A binder for this site on a bacterial acetyltransferase had to solve a mixed chemical problem: covering hydrophobic side chains spread over a helix, strands and loops, while accommodating the backbone groups and charges among them. All structures and outcomes here were computed by a structure prediction model, not measured, and real binding may differ.

Target sequence: MRELVSQITGRPVDESTEIRLPFYTDCGVRIHLGKRVFINSNCMFTDLGTITLEDDALIGPNVTLATVNHRRNPAERRHLDLAPIVIKRRAWVGANATITPGVTIGENAIVAAGAVVTKDVAANTIVGGIPARVIGRI

Starting minibinder, 81 residues: SRLARELAQIGVGRPTLFRYLRDQLGEEEYEELRREYPHGASPGPFDSFDVEALEEMTDEELAAFLTRRRAFIQDAFRRIR

The predicted pose of the binder on its target:
Amino acid sequence: MRELVSQITGRPVDESTEIRLPFYTDCGVRIHLGKRVFINSNCMFTDLGTITLEDDALIGPNVTLATVNHRRNPAERRHLDLAPIVIKRRAWVGANATITPGVTIGENAIVAAGAVVTKDVAANTIVGGIPARVIGRI
Amino acid sequence: SRLARELAQIGVGRPTLFRYLRDQLGEEEYEELRREYPHGASPGPFDSFDVEALEEMTDEELAAFLTRRRAFIQDAFRRIR
Repeated sequence: MRELVSQITGRPVDESTEIRLPFYTDCGVRIHLGKRVFINSNCMFTDLGTITLEDDALIGPNVTLATVNHRRNPAERRHLDLAPIVIKRRAWVGANATITPGVTIGENAIVAAGAVVTKDVAANTIVGGIPARVIGRI
Repeated sequence: SRLARELAQIGVGRPTLFRYLRDQLGEEEYEELRREYPHGASPGPFDSFDVEALEEMTDEELAAFLTRRRAFIQDAFRRIR
């Protein structure tokens, strides 16, 4: 998997970074991975808007990182709006979480399992729920 | 090849990317870009190739395909901006 992702992106993937299968993407070219990143099984990265995972980020199984929205106006619905996702250093995204377009997950933050994150998550906080709210601190 | 099987599993053949690029560039400019980045005989055009054909590619054929695909996508995004 590391070799394949390196060829898709044109960027080396550090030997310490692990991607478990199955892994799904709609572009692939716009995924950036730091060192010691771990992506568990069955994740979906829609990376048209760019996805960045910084060093030591941990992604649980069945996580969706979505950088793509359809237009709110039904007459324009087929058009896409893109916004990036950044998972900062040492952040942990729990199993079955969904991160929506334009969200930054702050350094060391934890996204609880099953959360739907629609807003930036501050460094050193824990969020959970649908929509995600702060439920604790590191 | 093993890499070709892995590629087929991760869904890079999905039309969403290329529909987006076509929509952003307009038909004329998108077709000009396609002519600048011609595909090889296998597995076919970047936006309409047969995903099952990927499994029959050698690692060398796959690397060449992915290099051309990446160049096309990067240039497309540069033109959008």

Binder helix 1 lay against the target's N-terminal helix, helix 2 covered target Cys27, Leu48, Leu80 and Leu82, and helix 5 ran from target Gln7 to Arg30. Every mutation was made in the binder, and each round was compared with the parent sequence, the best design up to that point.

Round 1 introduced p.Leu66Phe in helix 5, where leucine rested against target Gln7 and Ile8. The mutation was predicted to be damaging and was dropped. Phe66 kept only the contact with Ile8, and binder Leu7 lost its own, although binder Gly11 gained a backbone hydrogen bond to target Thr25. The ring may have fitted this shared surface less well.

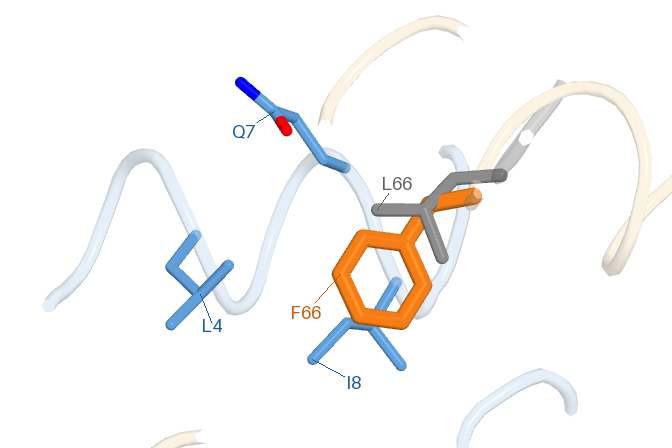
The site of p.Leu66Phe, with the old side chain gray, the new one orange, and target Leu4, Gln7 and Ile8 blue. Throughout, dashed lines are the polar contacts of just the one model drawn; only those that persist from model to model count as bonds in the text.

Round 2 combined p.Arg14Ile + p.Arg19Leu + p.Arg70Thr + p.Ile73Leu. In helix 2, Arg14 grazed target Tyr24, Thr25 and Met44, while Arg19 had no consistent partner. In helix 5, Arg70 hydrogen-bonded to the target's Gln7 backbone and lay over Thr9 and Gly10, and Ile73 touched target Val29. Expected to hurt severely, the set was discarded. The binder could no longer be placed reliably, so no contacts were available to explain the loss.

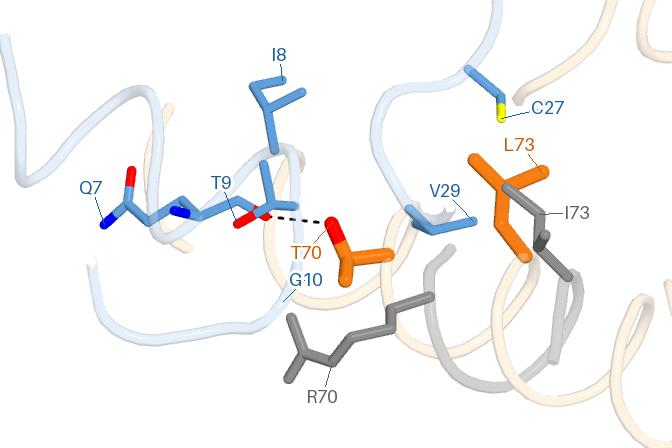
The p.Arg70Thr + p.Ile73Leu mutations beside target Gln7 to Gly10, Cys27 and Val29.

Round 3 took p.Arg70Thr alone, replacing the arginine that spanned target Gln7, Thr9 and Gly10. It was predicted to be damaging, and the parent sequence stood. Threonine still bonded to the Gln7 backbone but left Thr9 and Gly10, suggesting that arginine's reach mattered. Binder Leu7 and Leu66 also lost target Ile8, and new contacts from binder Gln9 and Val12 apparently did not compensate.

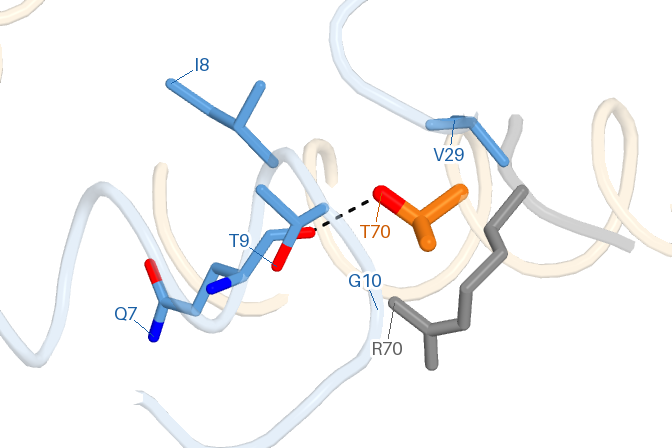
Target Gln7 to Gly10 and Val29 around p.Arg70Thr.

In round 4, p.Gly11Met gave a side chain to a loop position that had only brushed target Thr25. This was predicted to be advantageous, and the variant became the parent sequence. Met11 settled against target Ile8 and Thr25. Its neighbor Val12 gained contacts with target Tyr24 and Met44 and a backbone hydrogen bond to Thr25. Methionine probably filled space between the target's helix and strand, and removing a flexible glycine may have steadied the loop.

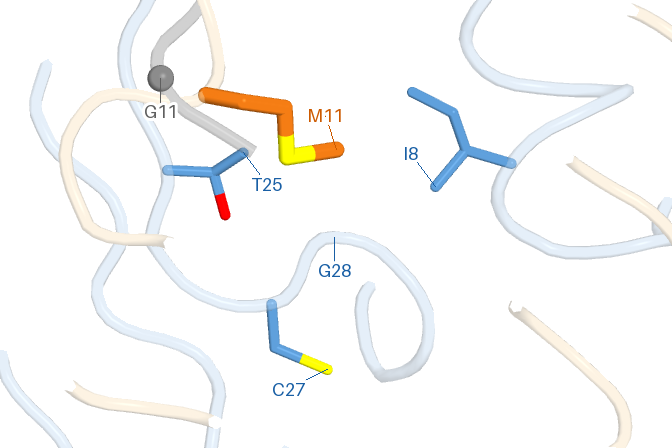
The p.Gly11Met mutation among target Ile8, Thr25, Cys27 and Gly28.

Round 5 brought p.Leu3His + p.Val12Glu + p.Arg70Lys + p.Phe77Tyr. Leu3 in helix 1 touched target Glu3 and Leu4, Val12 held target Tyr24, Thr25 and Met44, Arg70 spanned target Gln7, Thr9 and Gly10, and Phe77 in helix 5 lay against target Arg30. The combination was predicted to be highly damaging and was not kept. No dependable binding arrangement emerged. Putting a charge at the hydrophobic Val12 contact was one plausible cause, but it was not isolated.

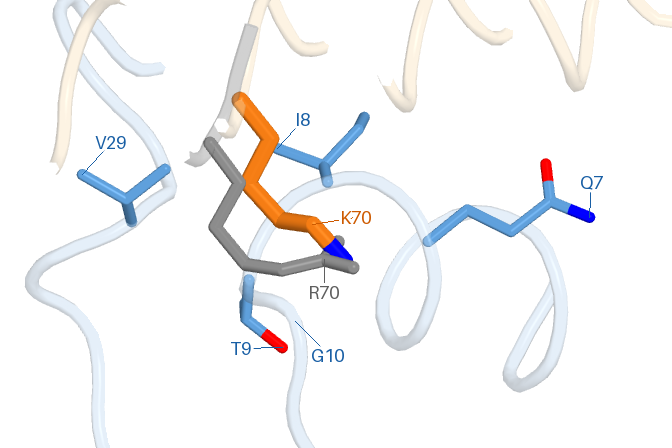
The p.Arg70Lys mutation near target Gln7 to Gly10 and Val29.

Round 6 tested p.Thr16Glu in helix 2, at a threonine in marginal contact with target Leu80. The change was expected to hurt greatly, leaving the parent sequence in place. The binder's position became uncertain, and the faint original contact did not explain so large an effect.

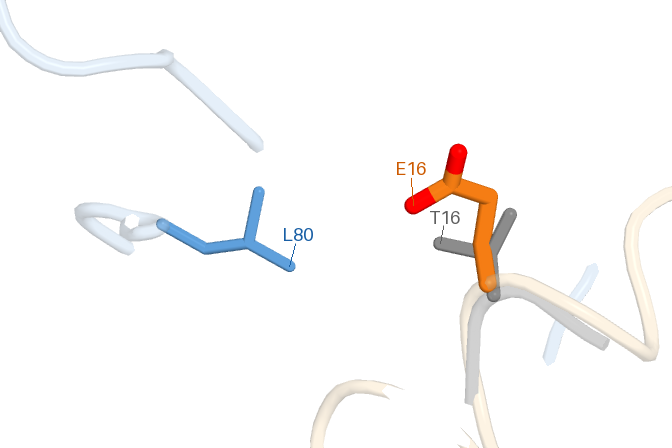
Target Leu80 next to p.Thr16Glu.

In round 7, p.Phe77Ile exchanged the ring lying on target Arg30 for a branched aliphatic group. It was predicted to be severely damaging and was rejected. The model found no convincing placement for the binder. Hydrophobicity alone seemed insufficient here, perhaps because a flat aromatic face suits an arginine side chain better.

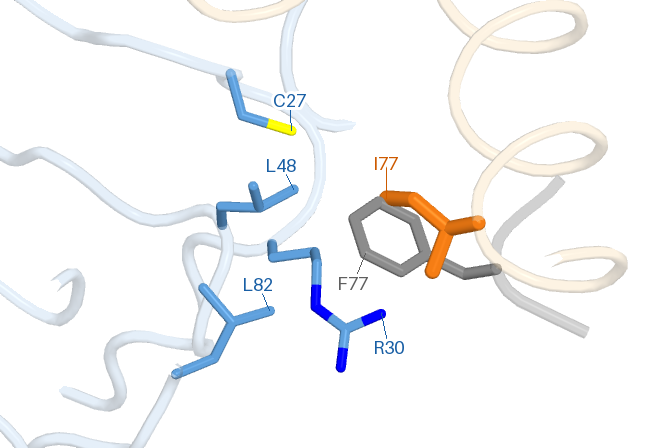
The p.Phe77Ile mutation with target Cys27, Arg30, Leu48 and Leu82.

Round 8 joined p.Glu6Ile + p.Met11Tyr + p.Leu66His + p.Arg69Tyr. Glu6 in helix 1 skimmed target Met1 and Leu4, Met11 touched target Ile8 and Thr25, Leu66 touched target Gln7 and Ile8, and Arg69 in helix 5 bonded to the target's Cys27 backbone. Together the mutations were expected to hurt badly, and none was retained. The binder shifted: Ile6 reached target Leu4 and Ile8, and His66 bonded to the Ile8 backbone, but Tyr11 and Tyr69 had no lasting partners. Binder Leu3 and Leu7 also lost contacts, so the new interactions probably came at the expense of established ones.

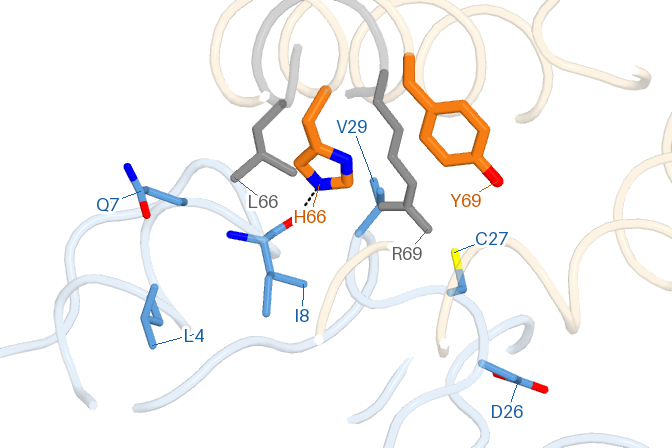
The p.Leu66His + p.Arg69Tyr mutations near target Gln7, Ile8, Asp26 and Cys27.

Round 9 used p.Phe77Glu to put an acid in place of the ring against target Arg30. The result was predicted to be strongly damaging, so phenylalanine stayed. Glu77 did form a salt bridge with Arg30, but binder Tyr20 lost target Leu48 and binder Ile73 lost target Val29. Pairing charges costs them some of their hydration, and this pair probably could not repay the lost nonpolar packing.

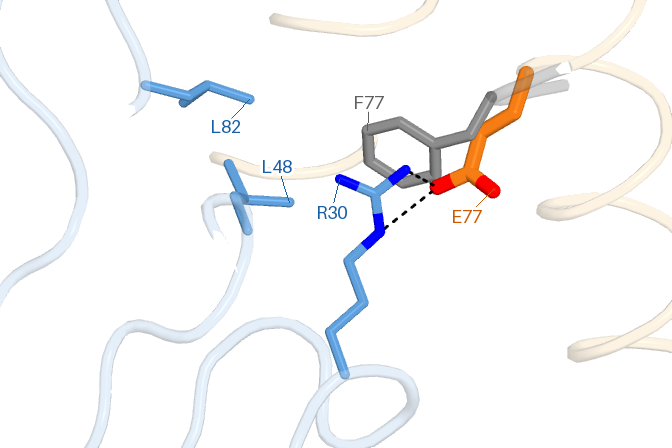
Target Arg30, Leu48 and Leu82 around p.Phe77Glu.

Round 10 comprised p.Leu17Val + p.Leu66Arg + p.Arg69Lys + p.Phe77Val. Leu17 in helix 2 covered target Cys27 and Leu48, Leu66 met target Gln7 and Ile8, Arg69 bonded to the target's Cys27 backbone, and Phe77 met target Arg30. This set was expected to hurt greatly and went no further. In a displaced arrangement, Val17 touched target Asp26 and Val77 touched target Cys27, Val29 and Arg30, while Arg66 and Lys69 disengaged. Binder Val12 lost its backbone bond to target Thr25, suggesting that the disruption spread beyond the mutated helices.

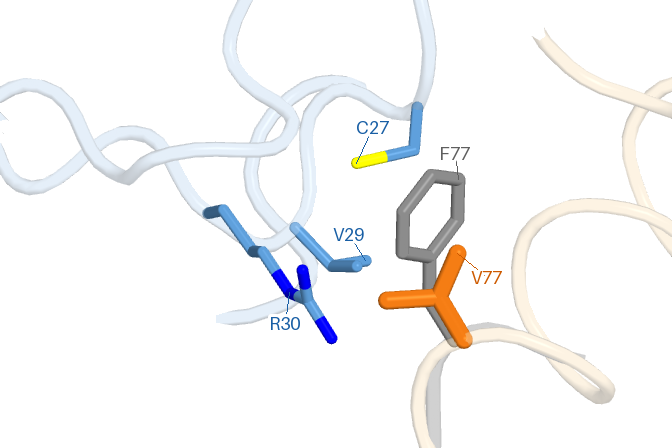
The p.Phe77Val mutation by target Cys27, Val29 and Arg30, with the old binder superimposed on the new pose.

In round 11, p.Gly13Asp altered a loop glycine whose backbone hydrogen-bonded to that of target Thr25. It was predicted to be tolerated, with no clear gain, and was not adopted. Asp13 lacked that bond and sat near the like charge of target Asp26, while binder Val12 lost target Met44. These unfavorable-looking changes did not account for the neutral outcome.

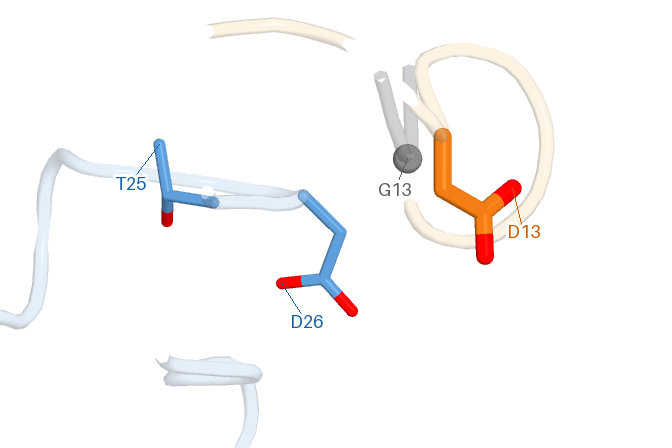
The p.Gly13Asp mutation beside target Thr25 and Asp26.

Round 12 combined p.Leu7Tyr + p.Thr16Glu + p.Leu17Ala + p.Arg19Phe. Leu7 in helix 1 lay on target Leu4 and Ile8, Thr16 grazed target Leu80, Leu17 covered target Cys27 and Leu48, and Arg19 had no regular partner. The combination was expected to help and became the parent sequence. Tyr7 and Ala17 kept their predecessors' partners, Glu16 lightly touched target Leu48 and Leu80, and Phe19 made no persistent contact. Binder Asp23 gained a hydrogen bond to target His79 and binder Ile73 reached target Cys27, although Gly13 lost its backbone bond. The smaller alanine may have let helix 2 settle differently, but no single mutation could be credited. Since p.Thr16Glu alone had been predicted to be highly damaging, its effect apparently depended on the accompanying residues.

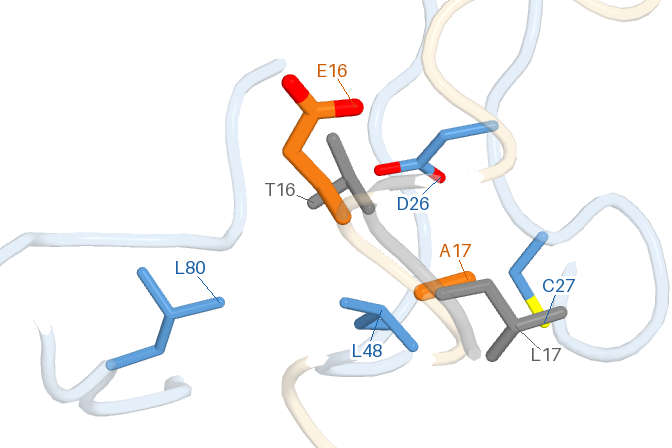
The p.Thr16Glu + p.Leu17Ala mutations with target Asp26, Cys27, Leu48 and Leu80.

Round 13 introduced p.Glu6Leu, where glutamate only brushed target Met1 and Leu4. The mutation was predicted to be neutral, and the parent sequence was unchanged. Leu6 rested on target Met1, Leu4 and Leu21, and binder Gly13 regained its bond to target Thr25. The extra contact brought no evident benefit, perhaps because this position lay at the rim of the interface.

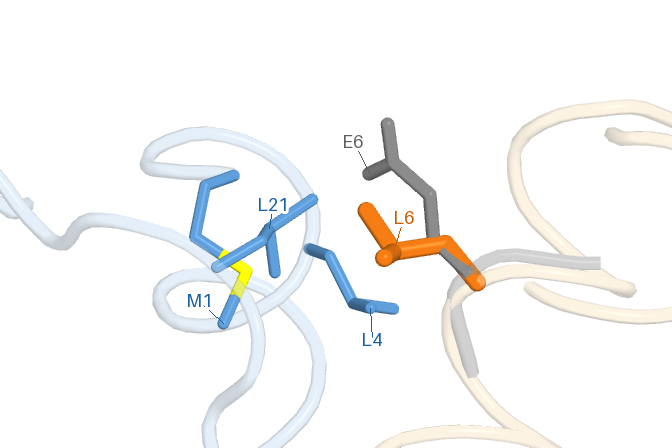
Target Met1, Leu4 and Leu21 around p.Glu6Leu.

Round 14 applied p.Tyr7Trp + p.Leu62Val + p.Leu66Tyr + p.Arg70Leu. All faced the target's N-terminal region: binder Tyr7 on Leu4 and Ile8, binder Leu62 in helix 5 faintly on Leu4 and Gln7, binder Leu66 on Gln7 and Ile8, and binder Arg70 on Gln7, Thr9 and Gly10, extending to Val29. Predicted to be very damaging, they were all discarded. The binder moved, leaving Trp7 with only target Leu4, Leu70 with only target Gln7, and Val62 and Tyr66 unengaged. Binder Ile10 lost its backbone bond to target Thr25. Crowding by larger rings and the loss of arginine were both possible causes.

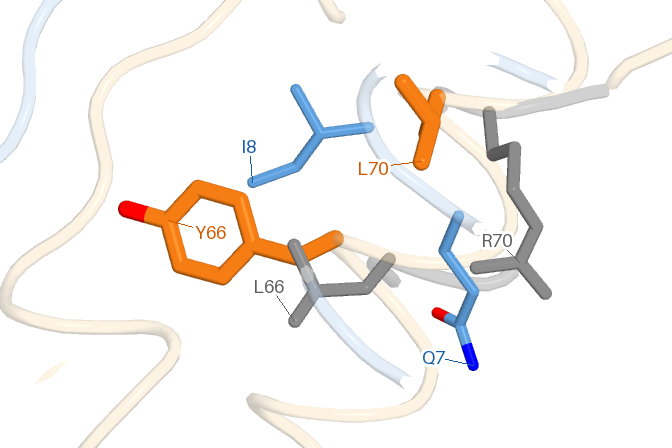
The p.Leu66Tyr + p.Arg70Leu mutations by target Gln7 and Ile8, with the old binder overlaid on the new pose.

In round 15, p.Arg14Gly removed a helix 2 side chain that by then just grazed target Asp26. It was expected neither to help nor to hurt and was not carried forward. Gly14 stayed in slight contact with target Thr25 and Asp26, binder Gly13 recovered its backbone bond, and binder Phe19 reached target Arg78. The binder's Arg14 probably contributed little, despite the opposite charge nearby.

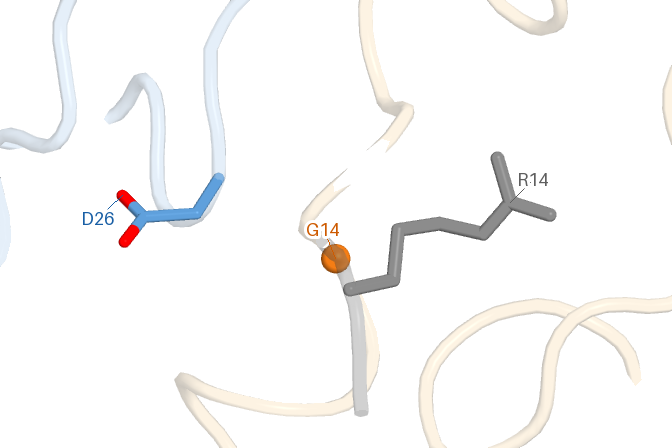
The p.Arg14Gly mutation near target Asp26.

Round 16 tested p.Arg70Gln, at the arginine that bonded to the target's Gln7 backbone and covered Thr9, Gly10 and Val29. It was predicted to be severely damaging, so arginine remained. Gln70 kept target Val29 but bonded instead to the backbones of Ile8 and Cys27. Binder Met11, Ala17 and Leu66 lost target Thr25, Leu48 and Ile8, respectively, and binder Glu16 approached the like charge of target Asp26. The redirected hydrogen bonds may have been incompatible with good packing elsewhere.

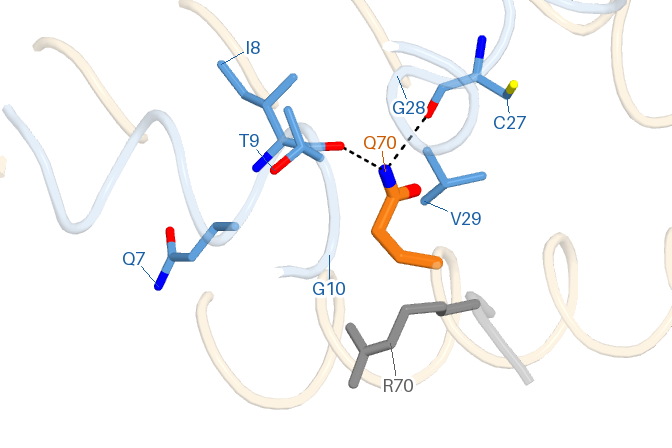
Target Gln7 to Gly10 and Cys27 to Val29 around p.Arg70Gln.

The best design overall came from round 12 and carried p.Leu7Tyr + p.Gly11Met + p.Thr16Glu + p.Leu17Ala + p.Arg19Phe. Together these were predicted to be highly advantageous relative to the start, and the interface was modelled with confidence.

Final sequence: SRLAREYAQIMVGRPEAFFYLRDQLGEEEYEELRREYPHGASPGPFDSFDVEALEEMTDEELAAFLTRRRAFIQDAFRRIR

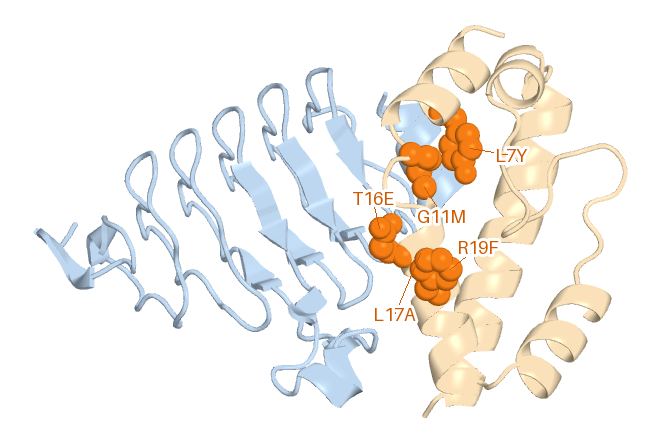
The whole final complex, with the target pale blue, the binder pale orange, and side chains that differ from the start as orange spheres.

The predictions favored a binder that combined nonpolar packing with hydrogen bonds to the target's backbone. Binder Ile10 and Val12 paired with the backbone of target Thr25 while covering Phe23, Tyr24 and Met44, and methionine was preferred to glycine between them. Binder Leu3, Tyr7 and Leu66 covered the target's helix, with leucine preferred to phenylalanine at 66. In helix 2, small Ala17 and aromatic Tyr20 shared the patch around target Leu48, and acidic Asp23 engaged target Arg78 and His79. In helix 5, Arg69 bonded to the target's Asp26 and Cys27 backbones, and Ile73 covered target Cys27 and Val29.

The clearest predicted requirements were a long arginine at binder position 70 and phenylalanine at 77, while positions 6, 13 and 14 accepted single changes without benefit. The predictions argued against shortening Arg70, trading the Phe77 ring for an aliphatic group or a salt bridge, introducing Glu16 on its own, and replacing the helix 5 contact residues as part of larger sets of mutations.